Target (a PRD domain-containing protein from Avibacterium, possibly a single domain of it): MRLQQQLTFLLQRKLIDEEIVQWMLHIRDHLHTQWHADVESPQVFMLFNHFAMALGRIKRGYAAHPLAQEILAEMQSAVVFPQVFQRHIELMQLIPLAIPDSEQTHFMANIYALSLSQPQILD

Starting binder (a 91-residue minibinder): RRKRRRRRRRRRYYRLVKHLWEESKADYEEILEEVKELARRDGGGDDDDDDDDDDDFDDLDPDEVILFILLFFNAMKKAFLELLDAVDNLD

Predicted starting complex, target first:
Amino acid sequence: MRLQQQLTFLLQRKLIDEEIVQWMLHIRDHLHTQWHADVESPQVFMLFNHFAMALGRIKRGYAAHPLAQEILAEMQSAVVFPQVFQRHIELMQLIPLAIPDSEQTHFMANIYALSLSQPQILD
Amino acid sequence: RRKRRRRRRRRRYYRLVKHLWEESKADYEEILEEVKELARRDGGGDDDDDDDDDDDFDDLDPDEVILFILLFFNAMKKAFLELLDAVDNLD
């Protein structure tokens, strides 16, 4: 699935704006060039959809409820969580919007899920 | 004993994966609800001000919109199955 088609659809529905489109393209390039992710994989496609939808909500003044506390605790106890957190921080530096803590828990969960299917991103 | 420990660990990962799947489905359901809401407004019989003909979305064939949404859902299913397979291979 092509990221640009998904972003165009979301843009036309006013769920995101052109600024978010540019941020998502930079995130894709970062995953490809710095994390060596297979950015055509279904898991990365899900990650992109969640990030774009979340950024749209945040610009409209809304935030999703945080990841369930027991799931967050399990993720934070993973041996690889420090590397997942570092990757999360890298993406936060690409996004010039303040991201609520509740939405950041979902971003990290999506990065963690990607690391399970593509462990090379944590190298 | 080691098998029992791996089975319990896999169940915890499965809960995480299922939760992520459900959150991703909620995102896609929000998208679908916006598409349905637009269709309802067209049929609502409100004729006051309909001069805004910004037609970029209307240039899309309804079958193309449905196909696009189905491809998204299929990508979600594939990602979930790939994640479950990865979890099965954890030590």
């Amino acid at each position: 699935m092509r990221l640009q088609q998904q972003l165009t659809f979301l843009l036309q529905r006013k769920l995101i704006d052109e600024e978010i489109v540019q941020w998502m393209l930079h995130i894709r390039d970062h995953l490809h060039t710095q994390w060596h992710a297979d950015v055509e994989s279904p898991q990365v496609f899900m990650l992109f959809n969640h990030f774009a939808m979340a950024l749209g909500r945040i610009k409209r003044g809304y935030a999703a409820h945080p990841l369930a506390q027991e799931i967050l605790a399990e993720m934070q106890s993973a041996v690889v969580f420090p590397q997942v957190f570092q990757r999360h921080i890298e993406l936060m530096q690409l996004i010039p919007l303040a991201i609520p803590d509740s939405e950041q828990t979902h971003f990290m969960a999506n990065i963690y899920a990607l690391s399970l299917s593509q462990p090379q991103i944590l190298d | 004993r080691r098998k029992r420990r791996r089975r319990r660990r896999r169940r915890r990962y499965y809960r995480l994966v299922k939760h992520l799947w459900e959150e991703s489905k909620a995102d896609y359901e929000e998208i679908l609800e916006e598409v349905k809401e637009l269709a309802r407004r067209d049929g609502g019989g409100d004729d006051d001000d309909d001069d805004d003909d910004d037609d970029d979305f209307d240039d899309l064939d309804p079958d193309e919109v449905i196909l696009f949404i189905l491809l998204f859902f299929n990508a979600m299913k594939k990602a979930f199955l790939e994640l479950l397979d990865a979890v099965d291979n954890l030590d």

The site was largely helical. The binder's first helix ran from target Tyr112 and Leu116, past His50 and Arg57, to Leu15 and Arg13. Its second helix lay against target Phe9, Phe45, Met46, Pro42 and Ala113. All structures and binding effects described here, however plausible, were computed rather than measured.

## Design 1: L16D and D27P

Binder Leu16 rested on target Tyr112, while Asp27 formed a hydrogen bond to target His50 and a salt bridge with Arg57. Together, the changes appeared to leave predicted affinity lower, and they were dropped. No reliable pose emerged. Either a charge at a nonpolar contact or a helix-disrupting proline that removed polar bonds could have been responsible.

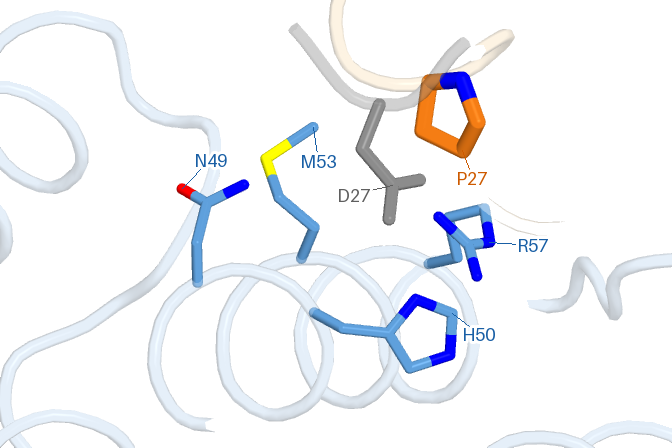
D27P near target Asn49, His50, Met53 and Arg57, with the variant overlaid on the parent's pose (old side chain gray, new orange, target residues blue). The close-ups each come from a single predicted structure, whose polar contacts are dashed; the text follows the consensus of the predictions, so the two can differ.

## Design 2: E34I

Binder Glu34, in the first helix, touched target Leu15. E34I had no clear effect on predicted binding and was not kept. Isoleucine could in principle suit a leucine neighbor, but the pose was too uncertain to show whether they met.

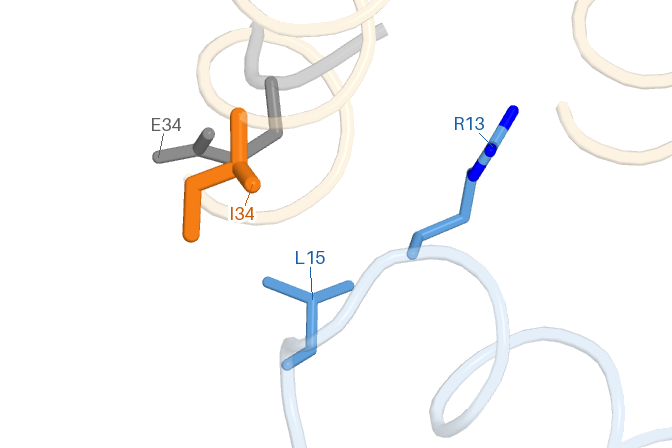
E34I beside target Arg13 and Leu15.

## Design 3: E23R

Binder Glu23, in the first helix, lay against target His106. E23R yielded a binder predicted to grip more firmly, which became the parent sequence. Arg23 touched both target His50 and His106, and binder Leu20 gained target Asn110. The longer side chain's reach may have outweighed the cost of placing a positive charge near target Arg57.

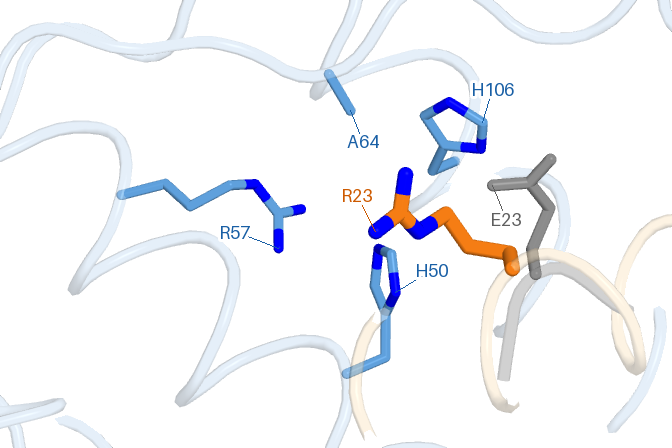
E23R among target His50, Arg57, Ala64 and His106.

## Design 4: L83H

Binder Leu83, in the second helix, sat against target Ala113 and Leu116. When L83H was introduced, modelled binding weakened, and the parent sequence was retained. The variant could not be placed with confidence. A polar ring was probably a poor match for this nonpolar patch.

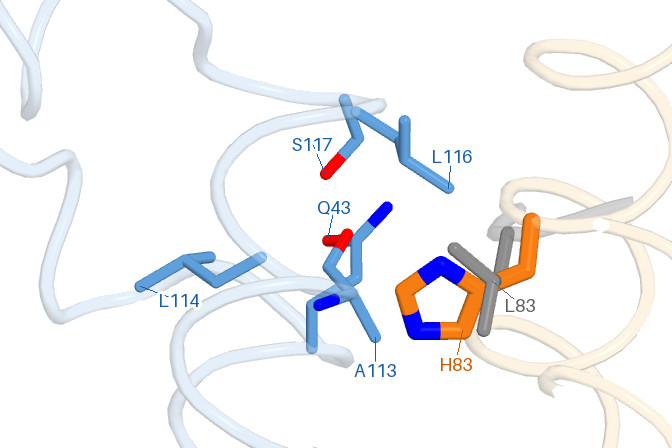
L83H near target Gln43, Ala113, Leu116 and Ser117.

## Design 5: E82P and L83F

Binder Glu82 touched target Pro42, and Leu83 met target Ala113 and Leu116. The pair seemed to leave computed affinity far lower and was discarded. There was no dependable pose. Proline may have distorted the second helix, or phenylalanine may have fitted the leucine's space poorly, but the effects could not be separated.

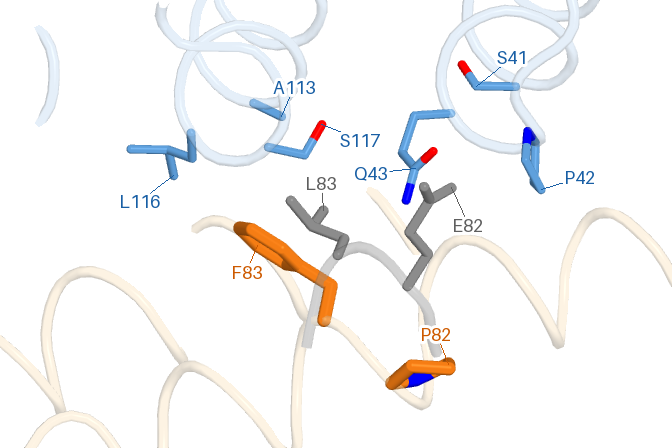
E82P and L83F near target Pro42, Gln43, Ala113 and Leu116.

## Design 6: L16K

Binder Leu16 leaned on the ring of target Tyr112. L16K greatly weakened predicted binding and was set aside. Although the pose was unresolved, this single change suggested that the position needed a nonpolar side chain and tolerated charge poorly.

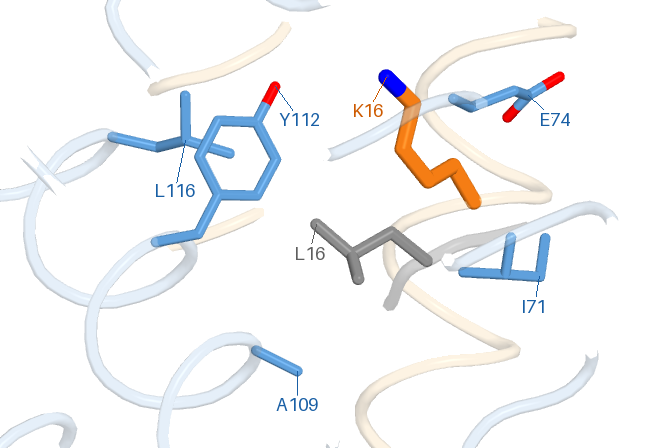
L16K near target Ile71, Glu74, Tyr112 and Leu116.

## Design 7: A75F and A86Y

Two small residues in the binder's second helix were enlarged: Ala75, which touched target Phe45, and Ala86, which touched target Ser117. The resulting binder was expected to grip less firmly than the parent sequence and was not pursued. No trustworthy pose was obtained. One or both rings may have crowded a closely fitting surface.

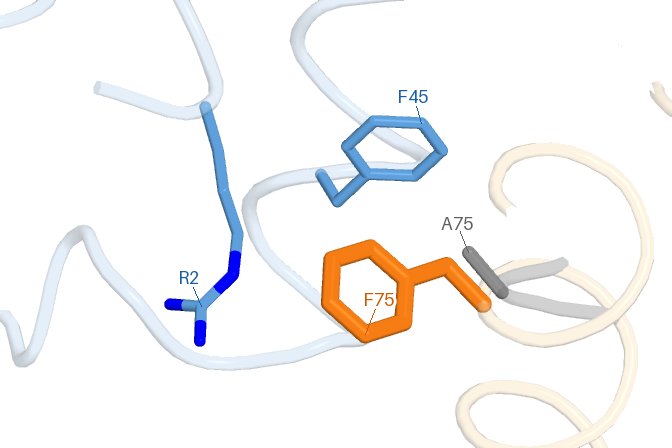
A75F near target Arg2 and Phe45.

## Design 8: L16D and L83M

Binder Leu16 contacted target Tyr112, and Leu83 contacted target Ala113 and Leu116. With both replaced, predicted binding fell sharply, so the parent sequence stood. The binder's placement was uncertain. Each helix had lost a leucine facing the same nonpolar stretch of target, a plausible cause, though neither change was isolated here.

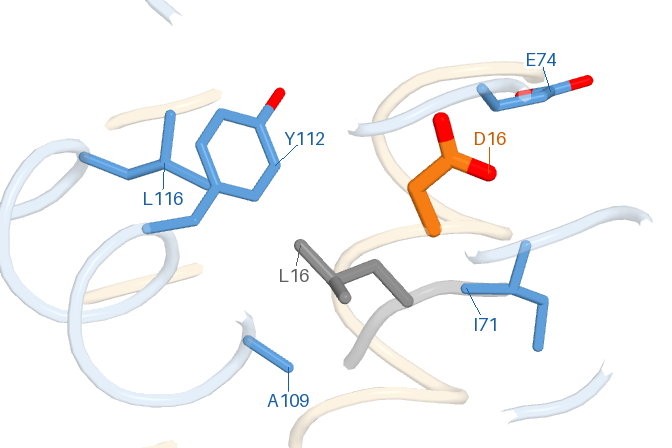
L16D near target Ile71, Glu74, Tyr112 and Leu116.

## Design 9: A75T

Binder Ala75 touched target Phe45. On its own, A75T appeared to leave predicted affinity higher, and it joined E23R in the parent sequence. Thr75 kept that contact and also reached target Pro42. A modest increase in size probably filled spare room, whereas the phenylalanine of design 7 may have been too large.

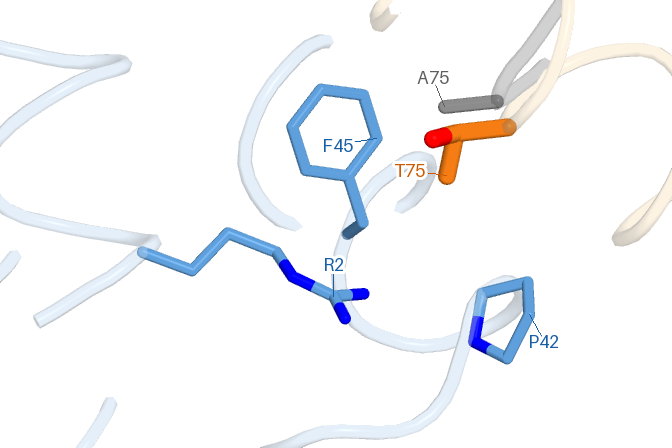
A75T near target Arg2, Pro42 and Phe45.

## Design 10: D49E

Binder Asp49 lay in the loop between the helices, without lasting target contact. D49E had essentially no effect on computed binding and was not adopted. Glu49 also stayed clear of the target, and the charge was unchanged, which likely explained the result.

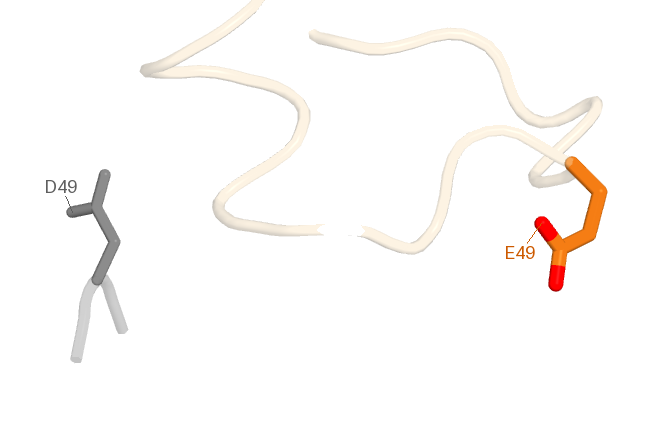
D49E, with the old binder overlaid on the new pose and no target residue close enough to draw.

## Design 11: M76L

Binder Met76, in the second helix, met target Met46. M76L yielded a binder predicted to grip about as firmly as the parent sequence, which was retained. Leu76 touched target Phe45 as well as Met46. Either nonpolar side chain seemed adequate, and the added contact brought no evident benefit.

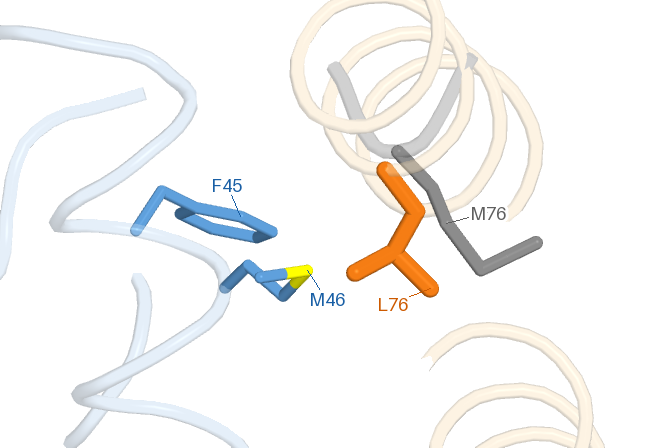
M76L beside target Phe45 and Met46.

## Design 12: L20A and E34R

In the binder's first helix, Leu20 touched target Ala109 and Asn110, and Glu34 touched target Leu15. When both changes were introduced, modelled binding weakened, and neither was kept. Ala20 made no stable contact. Arg34 lay against target Arg13 and Leu15 and formed a hydrogen bond to the Arg13 backbone. Lost packing at position 20, or a positive charge beside target Arg13, may have outweighed that bond.

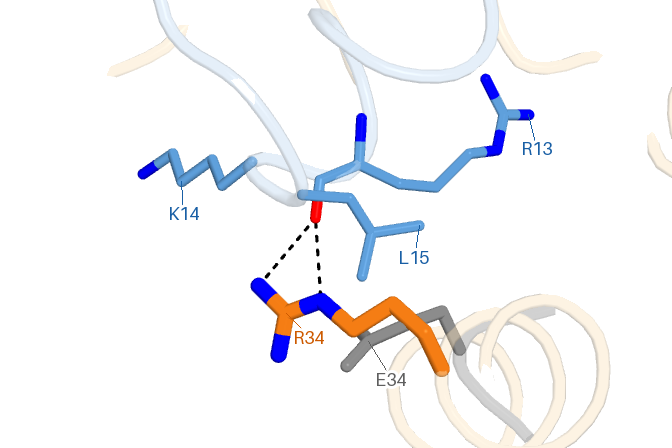
E34R near target Arg13, Lys14 and Leu15.

## Design 13: Y13F

Binder Tyr13, in the first helix, rested on target Leu116 in the current parent's model. Removing its hydroxyl through Y13F seemed to leave predicted affinity lower, so tyrosine stayed. Phe13 nevertheless touched both target Tyr112 and Leu116, and the contacts did not explain the decline.

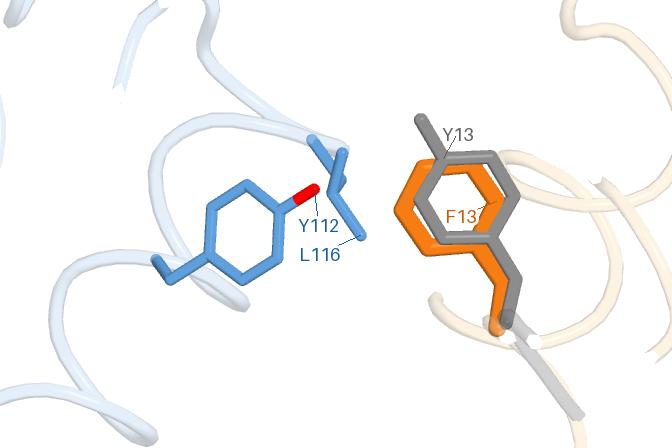
Y13F beside target Tyr112 and Leu116.

## Design 14: F68M and L71A

In the binder's second helix, Phe68 lay against target Gln6 and Phe9, while Leu71 by then had no persistent contact. Together, F68M and L71A greatly improved predicted binding, and both entered the parent sequence. Met68 stayed on target Phe9, and Ala71 only grazed target Met1. Elsewhere, binder Phe72 reached target Gln6, and binder Glu34 gained contact and a salt bridge with target Arg13. Reduced bulk may have let the binder settle better, although neither change could be credited alone.

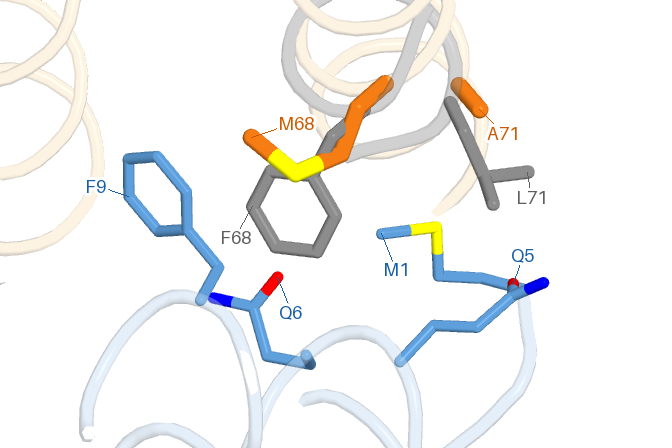
F68M and L71A near target Met1, Gln5, Gln6 and Phe9.

## Design 15: L83M

Binder Leu83 still sat against target Ala113 and Leu116. L83M alone yielded a binder predicted to grip far less firmly, and it was rejected. Met83 left both partners and touched target Gln43 instead. Binder Leu16 picked up target Ala113 and binder Ala86 picked up target Leu116, apparently without compensating. Since histidine and phenylalanine had also featured in poorer designs, leucine's branched shape probably mattered as well as its nonpolar character.

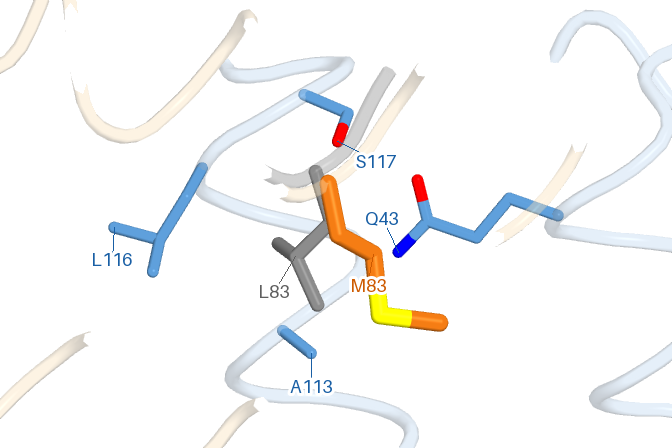
L83M near target Gln43, Ala113, Leu116 and Ser117.

## Design 16: Y13M

Binder Tyr13 now touched both target Tyr112 and Leu116. When Y13M was introduced, computed binding stayed about the same, and the parent sequence was kept. Met13 held only target Tyr112, while binder Ala86 gained target Leu116 and binder Leu20 gained target Asn110. These gains may have offset the loss. Neither ring nor hydroxyl seemed essential, which left the result for phenylalanine unexplained.

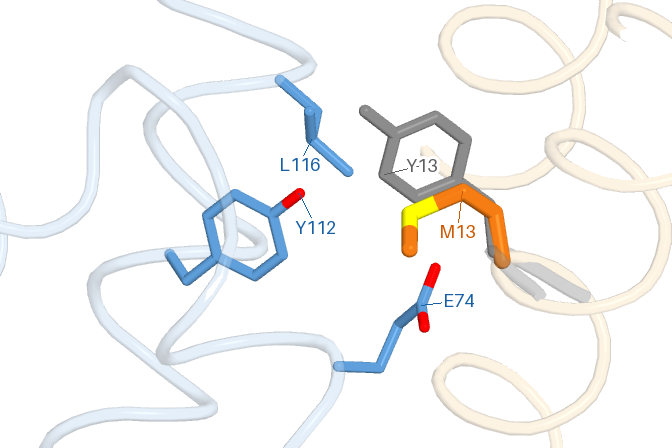
Y13M near target Glu74, Tyr112 and Leu116.

## Final sequence and site preferences

The best binder was design 14, carrying E23R, F68M, L71A and A75T: RRKRRRRRRRRRYYRLVKHLWERSKADYEEILEEVKELARRDGGGDDDDDDDDDDDFDDLDPDEVILMILAFFNTMKKAFLELLDAVDNLD

Its interface was modelled with confidence, and its predicted binding far exceeded that of the starting binder.

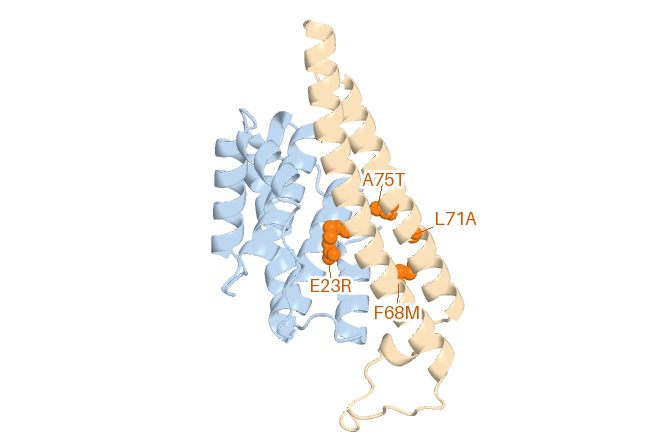
The final complex, with the target pale blue, the binder pale orange and side chains that differ from the start as orange spheres.

The predictions favored leucine at binder position 16, against target Ile71 and Tyr112, and at 83, against target Ala113 and Leu116. Every design that replaced either fared worse. Binder Leu20, on target Ala109, also seemed worth keeping, though it was changed only in a pair.

Along the second helix, the models favored moderate nonpolar bulk: binder Met68 on target Phe9 together with a small Ala71, Thr75 against target Pro42 and Phe45, and methionine or leucine at 76 against target Met46. Binder Phe72, never varied, spanned target Gln6, Phe45, Met46 and Asn49.

On the first helix, the predictions preferred arginine to glutamate at binder position 23, although its histidine contacts did not persist in the final model, and tyrosine or methionine to phenylalanine at 13. Binder Arg15, Glu30 and Glu34 formed salt bridges with target Glu74, Arg60 and Arg13, respectively, but none was shown to be necessary.

The predictions argued most clearly against a charge at binder position 16 and against replacing Leu83, even with methionine. On the weaker evidence of paired changes, they also discouraged proline within the helices and large rings at binder positions 75 and 86.